# Fitting an antibody to an anti-sigma factor antagonist

How do you cover a greasy patch of protein that is ringed with charges? This site on a bacterial anti-sigma factor antagonist poses that problem. Its helices display leucine, isoleucine and alanine beside several arginines, while nearby loops add aspartates and a phenylalanine. Burying nonpolar surface is generally favorable, but pulling a charge out of water is costly unless it finds a partner.

The target sequence: MPVTCKEEARRLTALVDGELDHHGAKAVMEELDRRIDQAQPRQLTLDLSGLSFTDSSGIAVLLRAQRRMAQVQGAMTVVNTPPQAGRVFQAAGLERLIRFE

The starting antibody Fv: VH: QVQLVQSGAEVKKPGASVKVSCKASGYDFDDYFMHWVRQAPGQGLEWMGYILPEFGFIKYAQNFQDRVTMTRDTSISTAYMELSRLRSDDTAVYYCAREVGGKGFGRLYYWGQGTTVTVSS VL: DIVMSQSPSSLSASVGDRVTITCKSSQSLTLLPSGYNYLAWYQQKPGKSPKLLIYWASSLQSGVPDRFSGSGSGTDFTLTISSLQPEDFATYYCQQSYNPPTFGQGTKLEIK

Structure prediction before any mutation:
Amino acid sequence: MPVTCKEEARRLTALVDGELDHHGAKAVMEELDRRIDQAQPRQLTLDLSGLSFTDSSGIAVLLRAQRRMAQVQGAMTVVNTPPQAGRVFQAAGLERLIRFE
Amino acid sequence: QVQLVQSGAEVKKPGASVKVSCKASGYDFDDYFMHWVRQAPGQGLEWMGYILPEFGFIKYAQNFQDRVTMTRDTSISTAYMELSRLRSDDTAVYYCAREVGGKGFGRLYYWGQGTTVTVSS
Amino acid sequence: DIVMSQSPSSLSASVGDRVTITCKSSQSLTLLPSGYNYLAWYQQKPGKSPKLLIYWASSLQSGVPDRFSGSGSGTDFTLTISSLQPEDFATYYCQQSYNPPTFGQGTKLEIK
């Protein structure tokens, strides 16, 4: 499973493992959509500590997850971004749109 | 199955604008970055920018930033590239190209047929 | 932006020849921790759209003949055609496939 979710109260933490290429991105978003619908969380923490690789598909996942959280009137924060993914996201300018800690 | 069909050739005068369309079929248009690449006569390929159609998320090449606009209409699966304040050295073939979505950024497997834009007085 | 330089600008060769085209980047394309080389090769015939041949410096795109191969790492990359065929007459481009992507200036291959 490329994503593992833990829910506590109105907080959802999603740990992403492996690669966020096109297929991995689809699998992650399918699980996140299901969990967000079920939990209606106020906060999503997207933990990228297990992420080994990403590209344009990772940019799309972050944008989709943020939109989904906006639709349920919650917030999203991305944590533990590895260096390779950080360079991809910084080059794309995602820090202007998405909270990274 | 994946197909990118571009609008027809254009002849423009210096100072005008051109808007090239790229209609996609055979896949979910929203899911993949679309790139624009041009090629002047006898010259190499020059990357102009990309758009992720779902969000209108854009990056432009530095050399085009103040003259290019990339948009899309998701209801008809069509991407657009508009280049303003045209000069004679903007004469080129303009391509749309879709990323495969993985194994790096800008891996362009699917290409439109190209649109010839000629800028002359 | 990452500058890509190809050599030679053009070459002529005969059917059956082994052909080597080189590509040099202004900075390393080997991204850690994965170690993959973010370099692609394209073929373009006159009047046609570019065709993707190789990605990750050495991985052959589906449907591309195995006489094409790629190698290299860091800043230095090579495209090899092991036994040139008449249909290989084209211009070849390298492209760094990191962000934002940039192309080499091209190598025109003419068949004698």

Binder residues are marked HC (heavy chain) or LC (light chain), and unmarked residues belong to the target. Numbering is sequential along each chain, with no antibody scheme applied. All structures and outcomes here are computed predictions, untested in a lab. Each trial alters the best design so far, and its swaps carry forward only if the variant comes out ahead.

## Around Phe53, Ile59 and Arg87

Trial 1 makes LC Y38F, and the modelled interface improves, so the swap stays. Either ring rests against Phe53, so the hydroxyl appears dispensable. Elsewhere, HC Lys103 gains salt bridges to Glu19 and Asp21 and a contact with Phe53, suggesting that the benefit may be indirect.

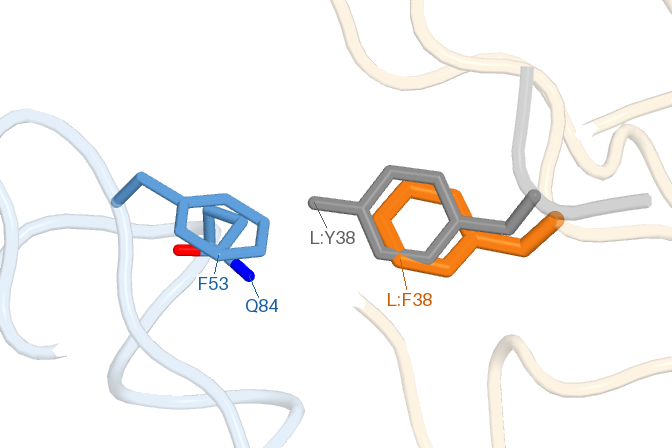
LC Y38F beside target Phe53 and Gln84, with the old side chain gray, the new one orange and target residues blue. Dashes in these pictures mark polar contacts in a single prediction; some don't hold up in repeat predictions, and the text doesn't count them.

Trial 2 combines HC F33S, HC K59L and LC Y98G, and is expected to be a far weaker binder. Beforehand, HC Phe33 covers Ser56 and Ile59, HC Lys59 hydrogen-bonds to the Ala91 backbone, and LC Tyr98 touches and hydrogen-bonds to Arg87. With two rings and an amine gone, the antibody cannot be placed reliably, and no single swap can be blamed.

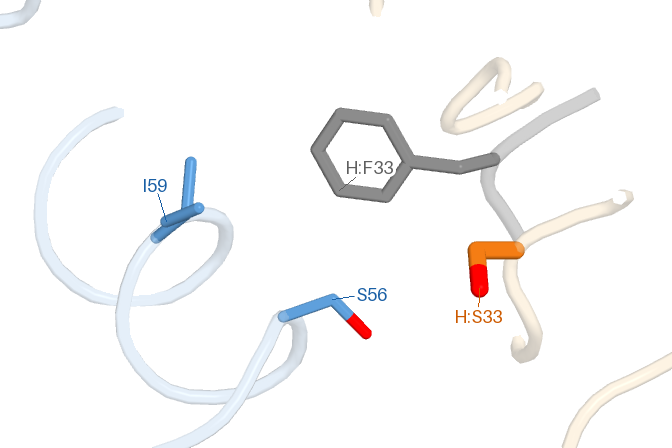
HC F33S with target Ser56 and Ile59.

In trial 3, HC G101S joins LC L31I, Y98D and N99D. The result is superior by the score, and all four are kept. HC Ser101 hydrogen-bonds to the backbone of His22, a residue the glycine only grazed. LC Asp98 replaces tyrosine's contacts with a salt bridge to Arg87, a natural charge match, while LC Asp99 settles against Ala91. LC Ile31 keeps leucine's contact with Gln84 but leaves Phe53, and HC Lys103 loses its recent gains. The new polar pairings may outweigh those losses.

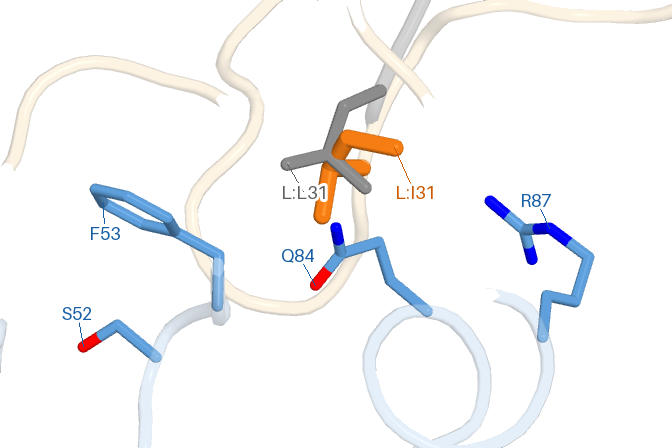
LC L31I among target Ser52, Phe53, Gln84 and Arg87.

## The heavy-chain loops at Asp55 and His22

With HC F105G alone in trial 4, the modelled interface deteriorates sharply. The phenylalanine lies across Asp55, Ser56 and Ile59, whereas the glycine variant has no dependable binding position. Removing the ring probably leaves a cavity and loosens the third HC loop.

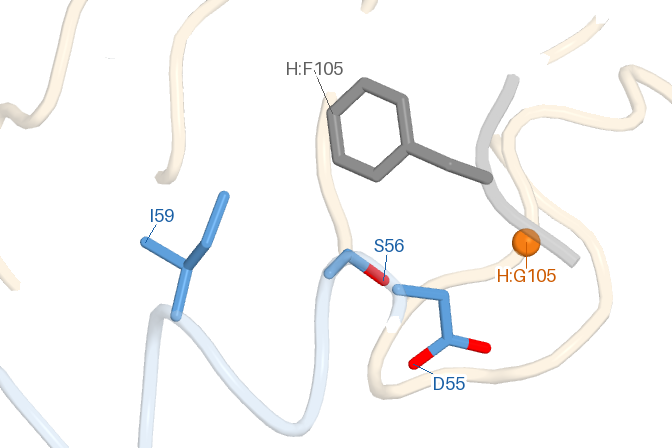
HC F105G overlaid on the earlier pose, near target Asp55, Ser56 and Ile59.

Trial 5, HC Y32F, is expected to be a stronger binder and becomes the best design so far. Both rings lean on His22, and HC Lys59 loses its packing against Ala91. These contacts do not explain the gain.

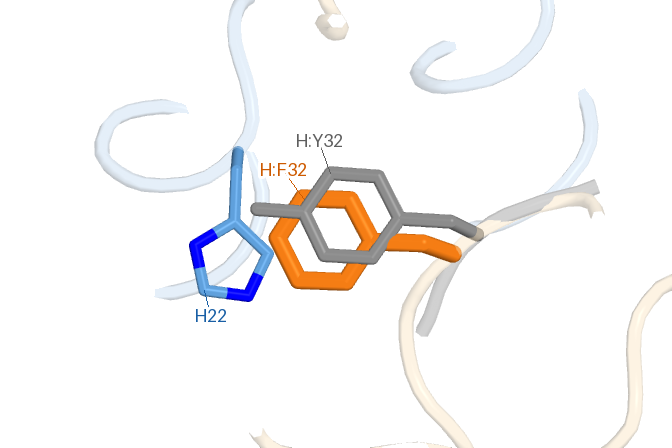
HC Y32F next to target His22.

Trial 6 brings HC F105Y together with LC D98Y and P100L; the modelled interface improves, and the set carries forward. HC Tyr105 keeps the ring's contacts with Asp55 and Val88 but leaves Ser56 and Ile59. The restored LC Tyr98 gives up the salt bridge, instead lying against Arg87 and hydrogen-bonding to it through its own backbone. LC Leu100 just reaches Ala91, where proline had no steady partner. Arg87 apparently does not require an acid at LC position 98.

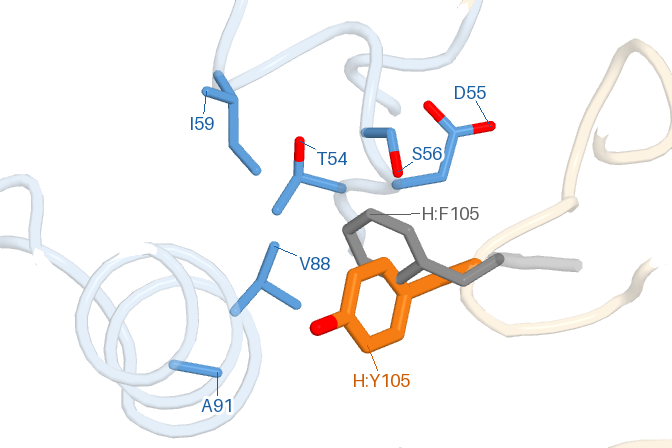
HC F105Y among target Asp55, Ser56, Ile59, Val88 and Ala91.

## The helical face and its borders

Trial 7 makes HC F32Y and G56D with LC I31L and F38Y, and is far inferior by the score. Three swaps undo earlier changes, at HC Phe32 (on His22), LC Ile31 (now on Pro83 and Gln84) and LC Phe38 (now on Arg87). HC Gly56 has no steady target contact. The variant yields no trustworthy complex. Since the restored residues all occur in the starting design, suspicion falls on HC Asp56, which might strain its loop, but that swap is never isolated.

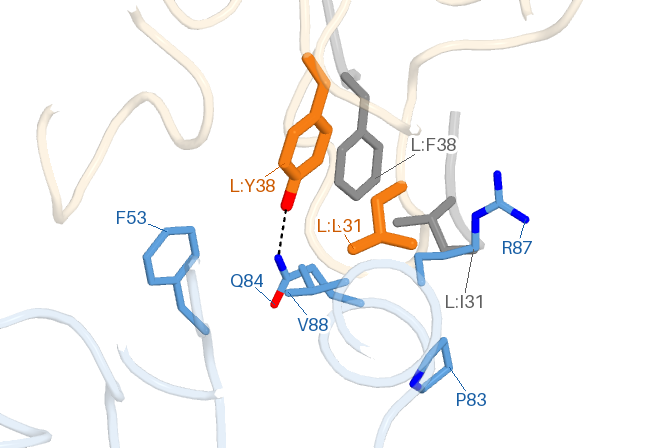
LC I31L and F38Y with target Phe53, Pro83, Gln84 and Arg87.

HC D31Y, HC F57E and LC F38T make up trial 8, which is expected to bind far more weakly. HC Asp31 touches His22 and forms salt bridges with Lys26 and Arg64. HC Phe57 sits among Leu63, Ala92, Leu94 and Leu97, and LC Phe38 meets Arg87. After the swaps, the antibody's position is uncertain. Putting a carboxylate into a leucine-rich patch is a plausible cause, as is losing the salt bridges.

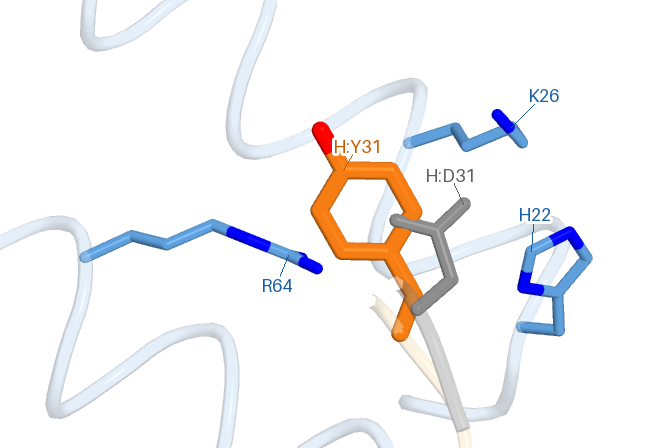
HC D31Y overlaid on the earlier pose, with target His22, Lys26 and Arg64.

Trial 9 tries HC F32D, HC F55Y and LC Y98N, and the modelled interface deteriorates severely. The swaps take rings away from His22 and Arg87, and add a hydroxyl to HC Phe55, which lies along Leu63, Arg64 and Arg67. Lost packing could be responsible, though no reliable structure emerges to show it.

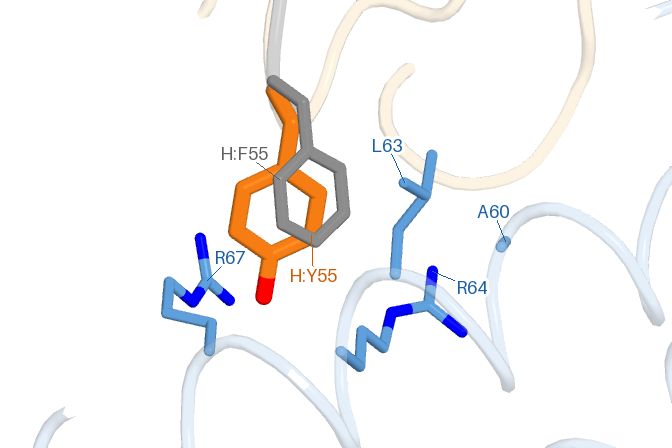
HC F55Y on the earlier pose, facing target Ala60, Leu63, Arg64 and Arg67.

## The first light-chain loop

Trial 10, with HC G102K plus LC I31M and Y36S, comes out much inferior by the score. HC Gly102 skims Asp21 and Asp55, and LC Ile31 touches Pro83 and Gln84. LC Tyr36 hydrogen-bonds to the Ser52 backbone while resting on Phe53 and Gln84. Lysine might seem suited to two aspartates, but it may not fit where glycine does. Without a credible bound arrangement, the three effects cannot be separated.

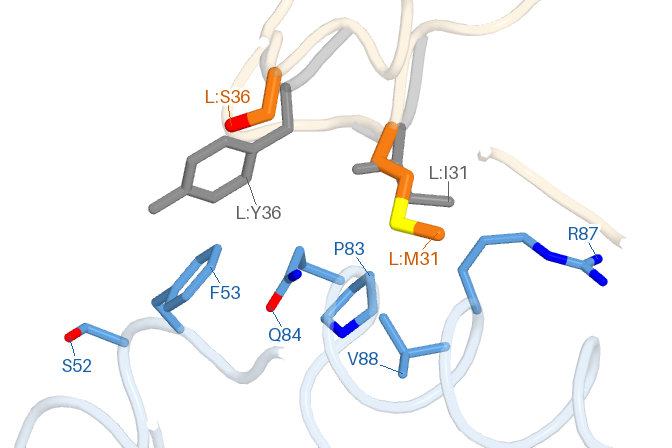
LC I31M and Y36S on the earlier pose, near target Ser52, Phe53, Pro83 and Gln84.

Trial 11 changes only LC Y36H, and a far weaker binder is expected. Histidine holds none of tyrosine's contacts with Ser52, Phe53 or Gln84. The losses spread: LC Ile31 leaves Pro83, LC Phe38 leaves Arg87, and HC Lys59 leaves Ala92. A smaller, more polar ring seems a poor match for this spot.

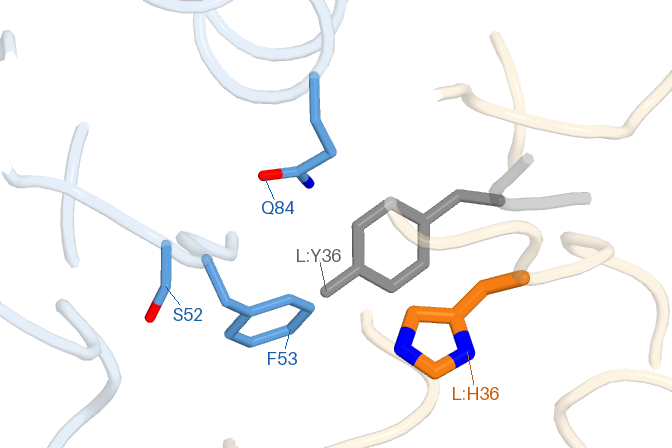
LC Y36H with target Ser52, Phe53 and Gln84.

## Around Arg64 and Arg67

Under trial 12's HC F32V, E54Y and K103F plus LC P33M, the modelled interface deteriorates greatly. In the best design so far, HC Glu54 forms salt bridges with Arg64 and Arg67, and HC Lys103 again pairs with Glu19. Both charges vanish, along with the HC Phe32 ring on His22 and the rigid LC Pro33 on Pro83. Any of these losses could explain why no convincing complex is predicted.

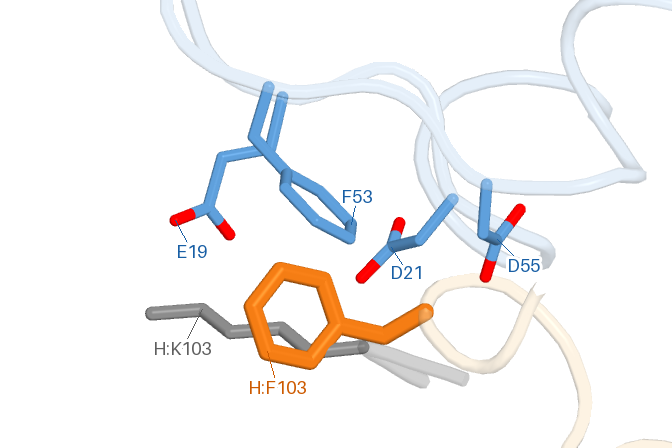
HC K103F on the earlier pose, beside target Glu19, Asp21, Phe53 and Asp55.

Trial 13 makes HC F32T, L52V and E54D, and is far inferior by the score. The original side chains reach His22, Ala60 and the Arg64/Arg67 pair, respectively. Every replacement is smaller, and the binding position becomes unclear. Aspartate keeps glutamate's charge but may fall short of the arginines, although its companions could equally be at fault.

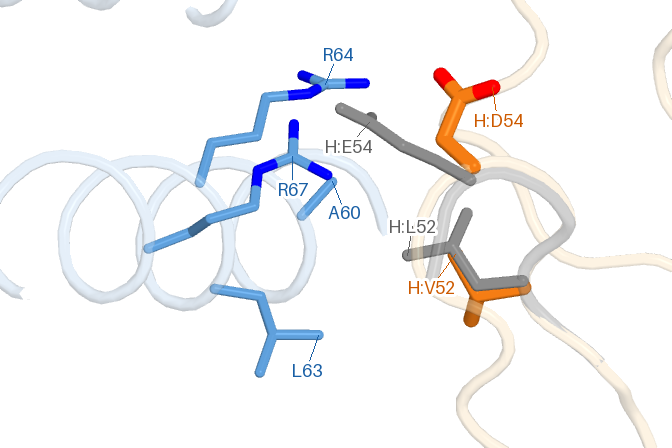
HC E54D and L52V on the earlier pose, with target Ala60, Leu63, Arg64 and Arg67.

## The edge at Pro83 and Gln84

Trial 14 introduces HC V100E, HC R107I and LC S34E. It is expected to be a stronger binder, and all three are adopted. Where serine only brushed Gln84, LC Glu34 lies against Pro83 and Gln84 and hydrogen-bonds to the latter's backbone. HC Glu100 gains a faint contact with Asp55, while HC position 107 has no steady contact before or after. HC Tyr105 leaves Asp55 and picks up Ile59 and Ala91. Acids often suit the exposed backbone amides at the start of a helix, making LC Glu34 a plausible but unproven contributor.

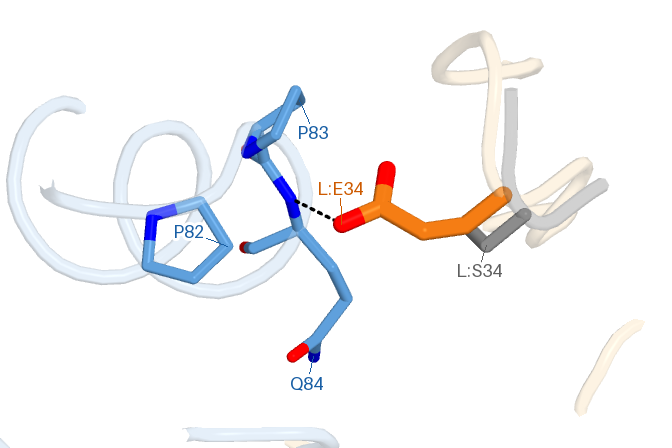
LC S34E beside target Pro82, Pro83 and Gln84.

In trial 15, with HC D31P, HC F57L and LC E34R, the modelled interface deteriorates. HC Pro31 forfeits aspartate's hydrogen bond to His22 and salt bridge to Lys26. HC Leu57 only skims the nonpolar patch that phenylalanine covered, and LC Arg34 abandons Pro83 and Gln84 for a glancing contact with Ser52. All three sites loosen, so the cost may be shared.

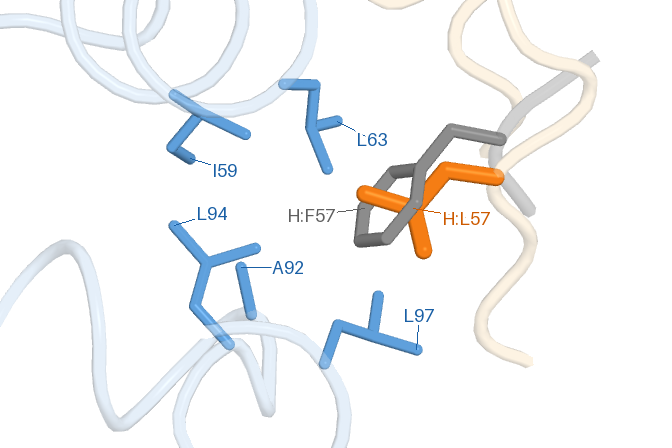
HC F57L among target Ile59, Leu63, Ala92, Leu94 and Leu97.

Trial 16, LC E34D, is about level by the score, so glutamate stays. Aspartate retains the hydrogen bond to the Gln84 backbone but loses the packing against Pro83 and Gln84. That suggests the bond matters more than the extra carbon.

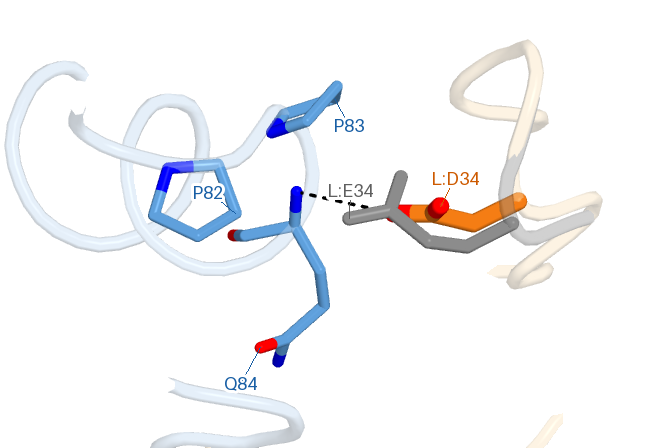
LC E34D with target Pro82, Pro83 and Gln84.

LC Y36I, in trial 17, is expected to bind about equally well and is not kept. Isoleucine still touches Gln84, but lacks tyrosine's Ser52 hydrogen bond and Phe53 contact. Set beside the histidine result, this suggests that nonpolar bulk against Gln84 counts for more than aromaticity.

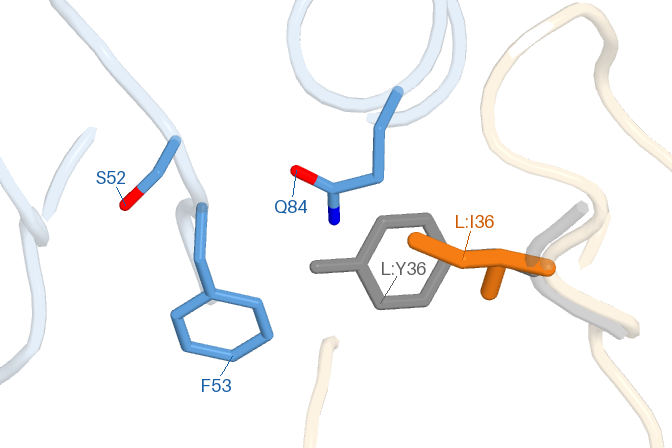
LC Y36I near target Ser52, Phe53 and Gln84.

## The whole interface

The overall best is the design from trial 14, predicted to be a far stronger binder than the start, with a confidently modelled interface. It carries HC Y32F, V100E, G101S, F105Y and R107I, plus LC L31I, S34E, Y38F, N99D and P100L.

Its sequence: VH: QVQLVQSGAEVKKPGASVKVSCKASGYDFDDFFMHWVRQAPGQGLEWMGYILPEFGFIKYAQNFQDRVTMTRDTSISTAYMELSRLRSDDTAVYYCAREESGKGYGILYYWGQGTTVTVSS VL: DIVMSQSPSSLSASVGDRVTITCKSSQSLTILPEGYNFLAWYQQKPGKSPKLLIYWASSLQSGVPDRFSGSGSGTDFTLTISSLQPEDFATYYCQQSYDLPTFGQGTKLEIK

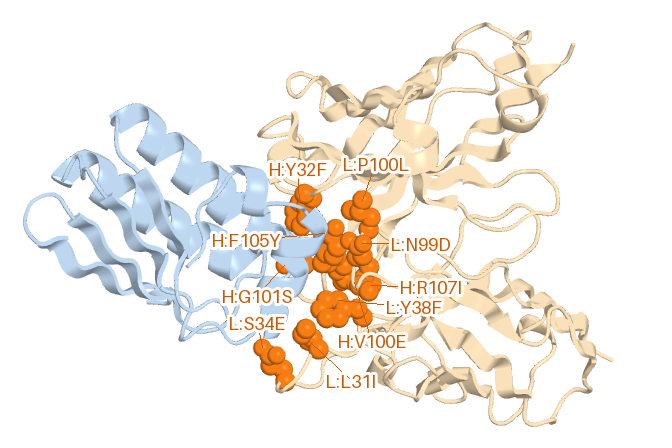
The final complex, with the target pale blue, the binder pale orange and side chains that differ from the start as orange spheres.

The predictions favor an aromatic center: HC Phe33 and Tyr105 over Ile59, with HC Phe55 and Phe57 around Leu63. At the edges, single swaps support phenylalanine over tyrosine at HC 32 and LC 38, tyrosine or isoleucine at LC 36, and either acid at LC 34. The best model also answers the target's positive rim with acids, placing HC Asp28 and Asp31 at Lys26, HC Glu54 at Arg64 and LC Asp99 at Arg87, where LC Tyr98 adds packing.

The clearest things to avoid are glycine at HC 105 and histidine at LC 36. Less certainly, because those swaps come in groups, the predictions also disfavor shrinking the other contact rings, putting charge into the leucine patch, and removing the acids that face the target's lysine and arginines.